The target is a DUF1990 domain-containing protein from Eurotiales.

Target sequence: MAIETQIEIAAAPSRVREIVRNPFPFFSCRRLKHFKQLLDFSKYPQWHTSLIKLLEPEDNSKSFSSLQPGDKIKCNIDGMEFVADIMANTEKLFQWQGPLVYSLISGLHSFHFESANNDGSSTIFRQTEKFTGPIAFLMVPSLLGRKLLGQYNRFNRELKVYAEGSG

Starting nanobody, numbered sequentially along the chain: QVQLVETGGGLVQAGGSLRLSCATSGFTVSKSPVGWYRQAPGKERELVASIIMFGFTFYADSVKGRFTISRDNAKNTISLEMNSLKPDDTAVYYCNIDAKTLNRPDNWGQGTQVTVSS

A model of the two together, with the target as the first chain:
């Protein structure tokens, strides 16, 4: 069972990828935390507010660029915390395998960053989820998957607005 | 550290009702899948009800339609409403946070005994 969404973004794949891998795009460096508190940059709002609330390496000595298959990330998705395994972290694919919750369901979450044209100025961004487990069949868009489809499309639209309109 | 304290068990006649409660500390119940297990004498512990991602609930076939799981985020508690109880529901009941979801070892409370007499 899979949820598949896509959107075209007028920004380079490398920019889209960097935004997605750091949901808190201003002050990704801890030593700038003090500076952020002093300047109050309210003009740079968080580009999404509802789906991805936390995404960080479980090993705090690692950056997202250094993550390899088998490394773990801590996630908060729609208020739910979990630890997932990185499956891919390439120029074109950022992917994690969620845990098998109560032996009932797990999800393989993928972000795809493909060039929309030959000059590299635009991206076909795809966000997908493949569900496995005894109750995965309930995740069709006509049942429980409808909410996820809406949330993923909202994430895609918010990402597009941010990536096209800011630096 | 997570602590789980189950209460509300007891002796009840067949056809009766009980409401189990699980007080949690060291964790926020809204942030994890939550569930109830039971273990009858000589049997393996089995999942009977859970709340997973996006509020979806799952029930074992043996309790479907009779049991209702819920959580109260303000009180940080998990509940199990049990109706139309049968002698086969006799077991020790445990609440749990799915520790594998958080990459943690399992941590079980003492449980609460439910005994259903015929």
């Amino acid at each position: 069972m899979a949820i598949e969404t896509q959107i075209e973004i007028a920004a380079a794949p490398s920019r889209v990828r960097e935004i997605v891998r750091n949901p808190f795009p201003f002050f990704s460096c801890r030593r700038l935390k003090h500076f952020k508190q002093l300047l109050d940059f309210s003009k740079y709002p968080q580009w999404h507010t509802s789906l991805i609330k936390l995404l960080e390496p479980e090993d705090n000595s690692k950056s997202f660029s250094s993550l390899q298959p088998g490394d773990k990330i801590k996630c908060n998705i729609d208020g739910m915390e979990f630890v997932a395994d990185i499956m891919a972290n390439t120029e074109k694919l950022f992917q994690w395998q969620g845990p098998l919750v109560y032996s009932l369901i797990s999800g393989l979450h993928s972000f795809h960053f493909e060039s929309a044209n030959n000059d590299g100025s635009s991206t076909i961004f795809r966000q997908t989820e493949k569900f496995t487990g005894p109750i995965a069949f309930l995740m069709v868009p006509s049942l429980l998957g409808r909410k996820l489809l809406g949330q993923y499309n909202r994430f895609n639209r918010e990402l597009k607005v941010y990536a096209e309109g800011s630096g | 550290q997570v602590q789980l304290v189950e209460t509300g068990g007891g002796l009840v006649q067949a056809g009766g009702s009980l409401r189990l409660s699980c007080a949690t500390s060291g964790f926020t119940v809204s942030k994890s899948p939550v569930g109830w297990y039971r273990q009858a004498p000589g049997k393996e512990r089995e999942l009977v009800a859970s709340i997973i991602m996006f509020g979806f609930t799952f029930y074992a076939d043996s309790v479907k339609g009779r049991f209702t799981i819920s959580r109260d985020n303000a009180k940080n508690t998990i509940s199990l409403e049990m109706n139309s109880l049968k002698p086969d529901d006799t077991a020790v009941y445990y609440c749990n946070i799915d520790a594998k979801t958080l990459n943690r070892p399992d941590n079980w409370g003492q449980g609460t005994q439910v005994t259903v007499s015929s």

Every structure and binding outcome here was computed, and none was measured.

The first design, T28D/F58Y, was predicted to improve binding and became the incumbent. In CDR2, Y58 kept the phenylalanine's contacts with the target's L104 and I135 while adding a hydroxyl. Position 28 in CDR1 had no lasting contact either way, so the contacts did not explain the gain.

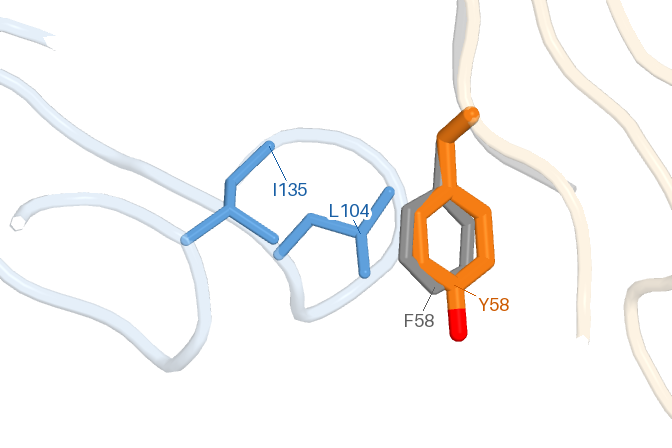
F58Y beside the target's L104 and I135, with the old side chain gray, the new one orange and target residues blue. Dashes in these pictures mark polar contacts in a single prediction; the description keeps to bonds found in a majority of the models.

G35D/S50A/F54V/T101Q ranked far worse, and the binder could not be placed reliably. Its G35 and S50 had both met the target's Y102, while F54 had reached D78 and L148 on the target. Aspartate may have crowded the tyrosine, and valine offered less reach than phenylalanine, but no swap was tested alone.

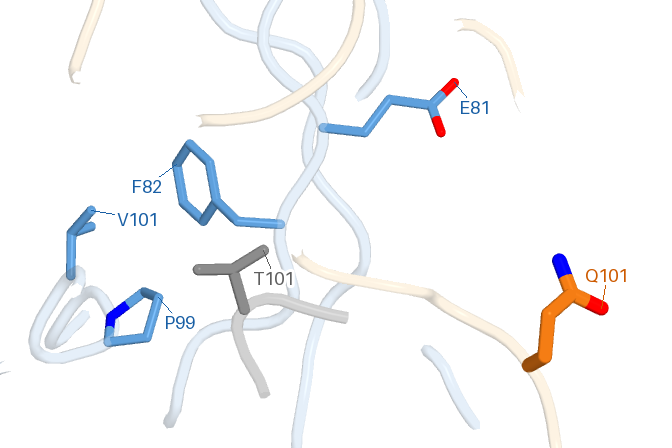
T101Q, laid onto the incumbent's pose, with the target's E81, F82, P99 and V101.

T101F/N103W brought a large predicted loss and left the binding mode uncertain. In CDR3, T101 had formed a backbone hydrogen bond with the target's V83 and rested against its P99, while N103 also leaned on V83. Two big aromatics may have been too bulky for such close backbone pairing.

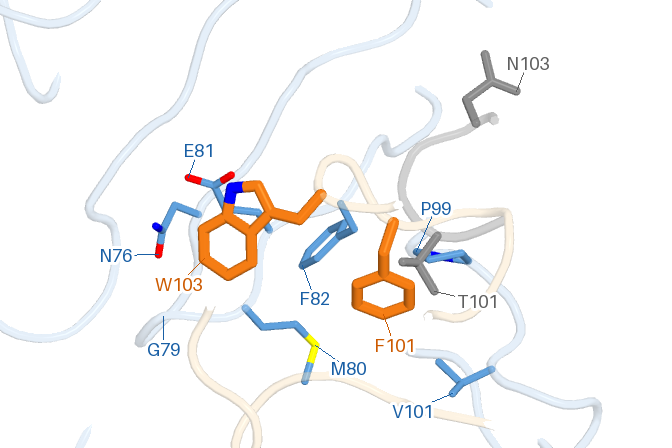
T101F/N103W with target residues including E81, F82 and P99.

S32E alone was predicted to impair binding severely, with no dependable placement. This CDR1 serine had only grazed the target's M80. A longer, negative side chain may have fitted poorly beside that methionine and the target's acidic E81. Even a lightly engaged position could be sensitive.

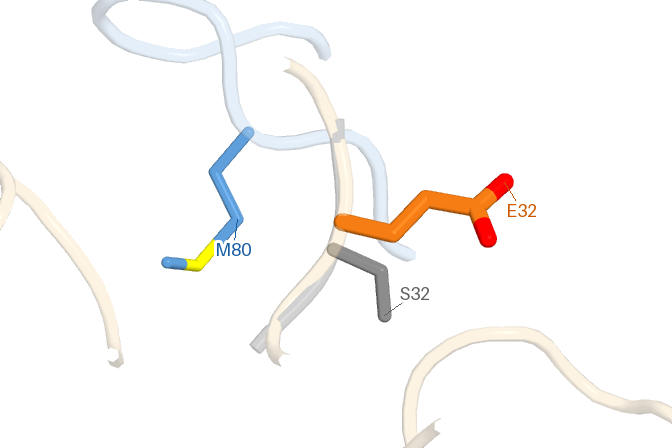
S32E beside the target's M80.

With S30N/S32N/G35D/D98I, the modelled interaction got much weaker and the pose became unreliable. The two serines had only brushed the target, but G35 and D98 had both hydrogen-bonded to its Y102. Isoleucine could not supply D98's side-chain bond, and aspartate again added bulk and charge at 35. Either could have contributed.

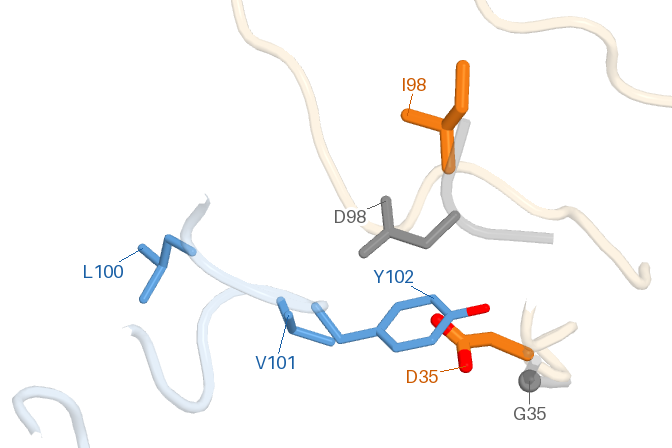
D98I and G35D, laid onto the incumbent's pose, with the target's L100, V101 and Y102.

K31S/S32M/P33R/F56I was predicted to destabilize the complex greatly, leaving no trustworthy pose. Serine could not retain the binder's K31 salt bridge to the target's E81. Arginine put a charge where P33 had nestled against the target's M80, V101 and Y102. Both were plausible costs, though inseparable from the other swaps.

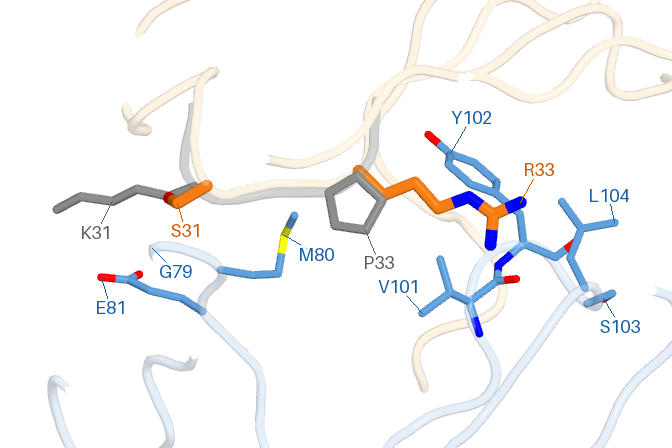
P33R and K31S, laid onto the incumbent's pose, with target residues including M80, E81, V101 and Y102.

D98S ranked better and was carried forward. The CDR3 aspartate had hydrogen-bonded to the backbone of the target's Y102, and serine gave up that bond while staying against the residue. A small, neutral side chain may have been cheaper to bury than a carboxylate, outweighing the lost bond.

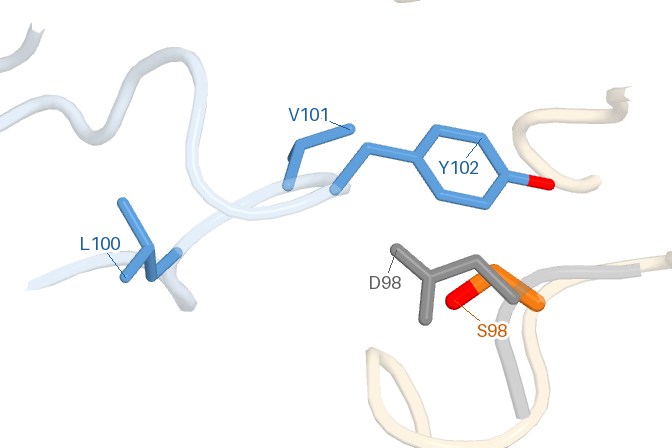
D98S with the target's L100, V101 and Y102.

I52L/S98D/A99L/T101P produced a steep predicted loss, and its placement was uncertain. It undid the favorable serine swap and put proline where the binder's backbone had paired with the target's V83. Proline restricts the backbone and lacks an amide hydrogen, so it may have disrupted that pairing. The effect of I52L, next to the target's V101, could not be separated out.

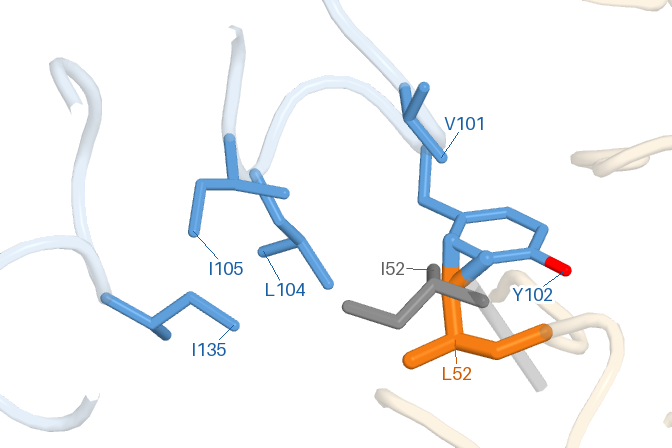
I52L with the target's V101, Y102, L104, I105 and I135.

S32V/F56M/Y58V/L102G ranked far below the incumbent. The binder's V58 still reached the target's L104 but no longer I135, while M56 traded the target's M139 for I135. Glycine at 102 gave up leucine's contacts with the target's E81 and F82, and neighboring T101 lost its hold on target residues V83 and P99. Removing the leucine may have loosened CDR3.

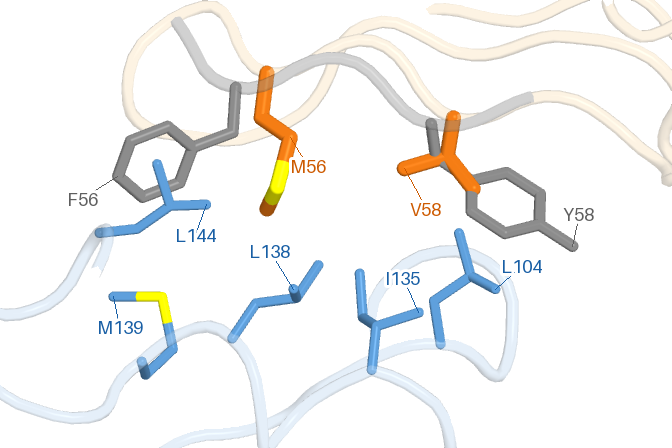
F56M and Y58V with the target's L104, I135, L138, M139 and L144.

P33Y/I52L/F56L/T101V was predicted to stabilize the complex and became the new incumbent. The binder's Y33 and V101 both gained contact with the target's F82, and the backbone bond to its V83 survived. In CDR2, L52 touched the target's Y102 as well as its V101, while L56 kept target L144 and exchanged M139 for I135 and L138. A better fit to these hydrophobic surfaces probably helped, though the credit belonged to the group.

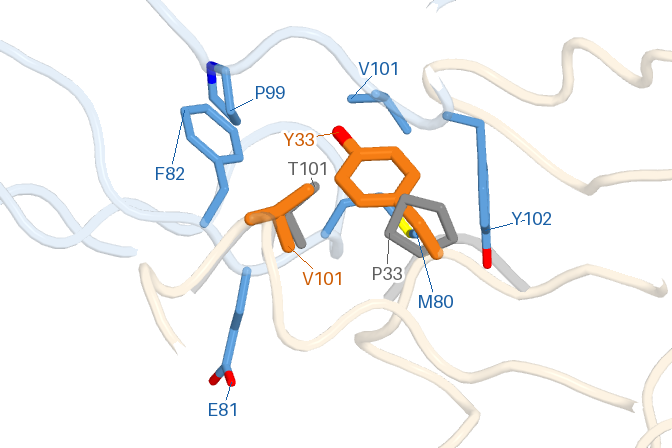
P33Y and T101V with the target's M80, E81, F82, P99, V101 and Y102.

G35I/I97L/V101T/N103G made the modelled interaction far weaker, and the pose shifted. Position 35 lost its backbone bond to the target's Y102, and the binder's Y37, L47 and S50 all lost that tyrosine too. Threonine at 101 merely skimmed the target's V83. Isoleucine may have filled space that glycine had left for the tyrosine ring.

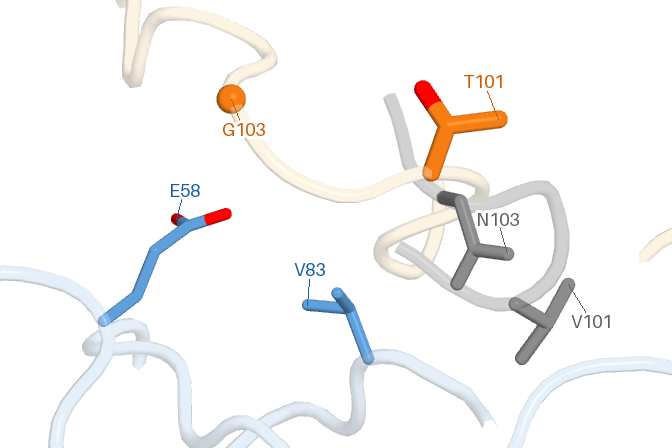
V101T and N103G, with the old binder laid onto the new pose, near the target's E58 and V83.

V34T/G35L/V101L/N103T was predicted to impair binding heavily, and no reliable pose emerged. A side chain again replaced the binder's glycine beside the target's Y102. Leucine at 101 was also longer than the valine that had fitted against the target's F82 and P99, so crowding was possible at both sites.

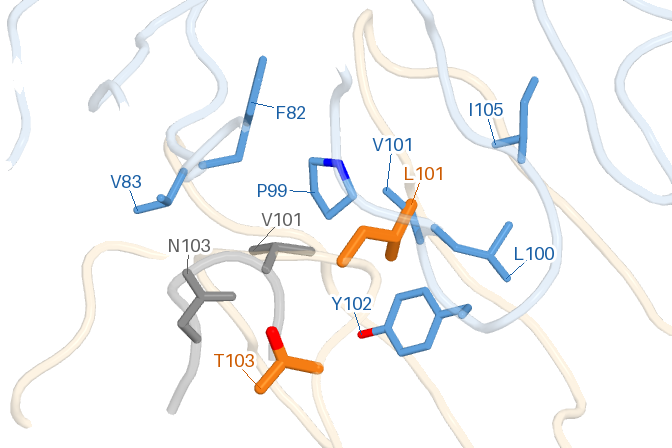
V101L and N103T, laid onto the incumbent's pose, with target residues including F82, V83 and P99.

For F54W/L102I, the result was a large predicted loss. In CDR2, tryptophan gained a hydrogen bond to the target's D78 and contacts with its F131, M139 and K147, but let go of its L51 and Q151. Meanwhile, the binder's I102 and Y33 both lost the target's F82. The new contacts apparently did not make up for those lost.

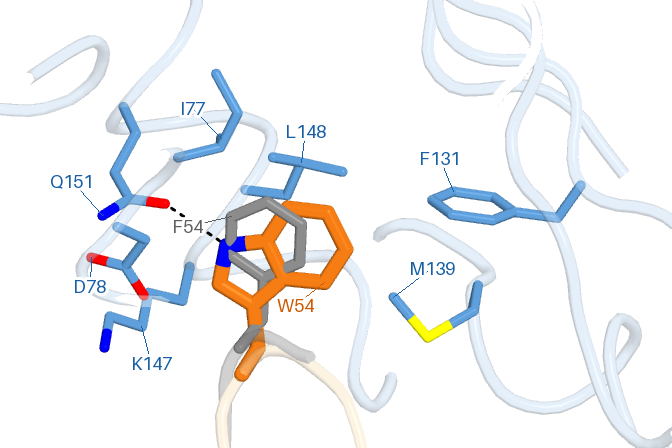
F54W with target residues including D78, F131, M139, K147 and L148.

M53T/L56D/I97F/L102I ranked much worse and could not be positioned with confidence. The binder's M53 had reached the target's I105 and F131, a span threonine was probably too short to cover. Aspartate put a charge where L56 had lain among the target's I135, L138 and L144, a poor chemical match that may have added to the loss.

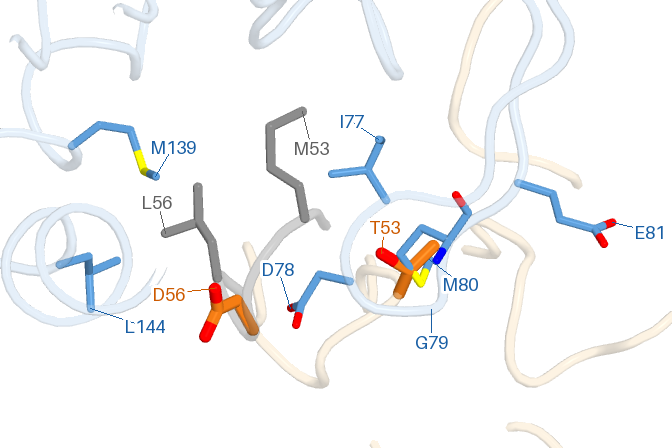
L56D and M53T, laid onto the incumbent's pose, with target residues including M139 and L144.

S32D/F54L/L56I/L102V was predicted to destabilize the complex sharply, with the pose left in doubt. Aspartate at 32 echoed the unfavorable glutamate. The other swaps stayed hydrophobic but changed size or branching, including at the binder's F54, which had touched the target's L51, D78, L148 and Q151. Shape may have mattered as well as charge.

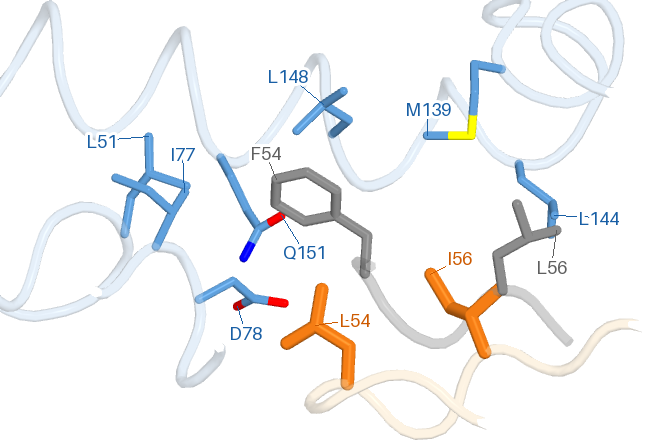
F54L and L56I, laid onto the incumbent's pose, with target residues including L51, D78, L144 and L148.

Y33M/G35E/F54P/N96L gave a far weaker modelled interaction and no convincing placement. The binder's Y33, G35 and N96 had each hydrogen-bonded to the target's Y102, so their replacements may have disrupted the tyrosine's surroundings from several sides. Proline also removed the aromatic ring at 54.

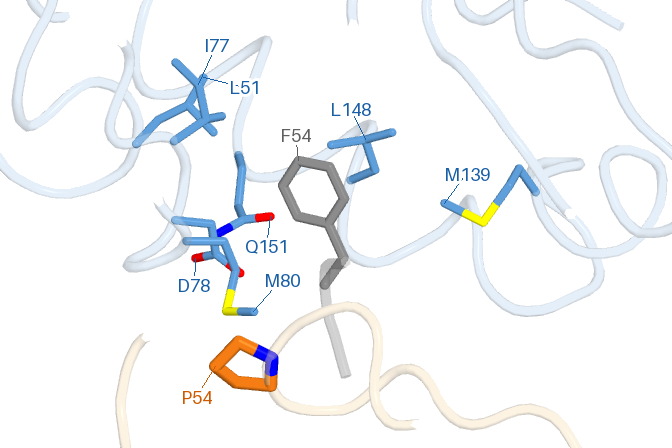
F54P, laid onto the incumbent's pose, with target residues including L51, D78, L148 and Q151.

The best design overall carried T28D/P33Y/I52L/F56L/F58Y/D98S/T101V. It ranked far better than the start, and its interface was predicted with confidence.

Its sequence: QVQLVETGGGLVQAGGSLRLSCATSGFDVSKSYVGWYRQAPGKERELVASILMFGLTYYADSVKGRFTISRDNAKNTISLEMNSLKPDDTAVYYCNISAKVLNRPDNWGQGTQVTVSS

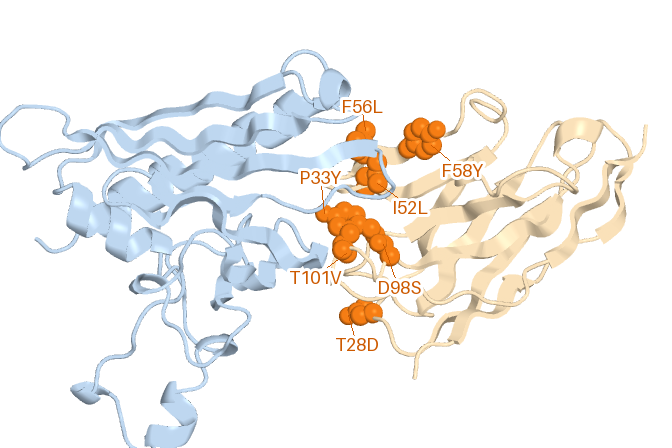
The whole final complex, with the target pale blue, the binder pale orange and side chains that differ from the start as orange spheres.

Above all, the predictions favored room for the target's Y102, cradled by the binder's Y33, G35, Y37, L47, S50, L52, N96 and S98. Small, neutral serine beat aspartate at 98. Every design that replaced G35 ranked far worse, although each carried other swaps too.

Along the target's M80 to V83 strand, the favored binder had K31 for a salt bridge to E81, with Y33, V101 and L102 against F82. Position 101 appeared to need a compact side chain that preserved backbone pairing with the target's V83. Across the target's hydrophobic surface around L104, I105, F131, I135, L144 and L148, the preferred CDR2 offered M53, an aromatic F54, an aliphatic L56 and Y58.

The clearest thing to avoid was glutamate at binder position 32, a large predicted loss on its own. Combined swaps also argued, less directly, against charge at 33 or 56, bulk or proline at 101, and replacing F54 or L102.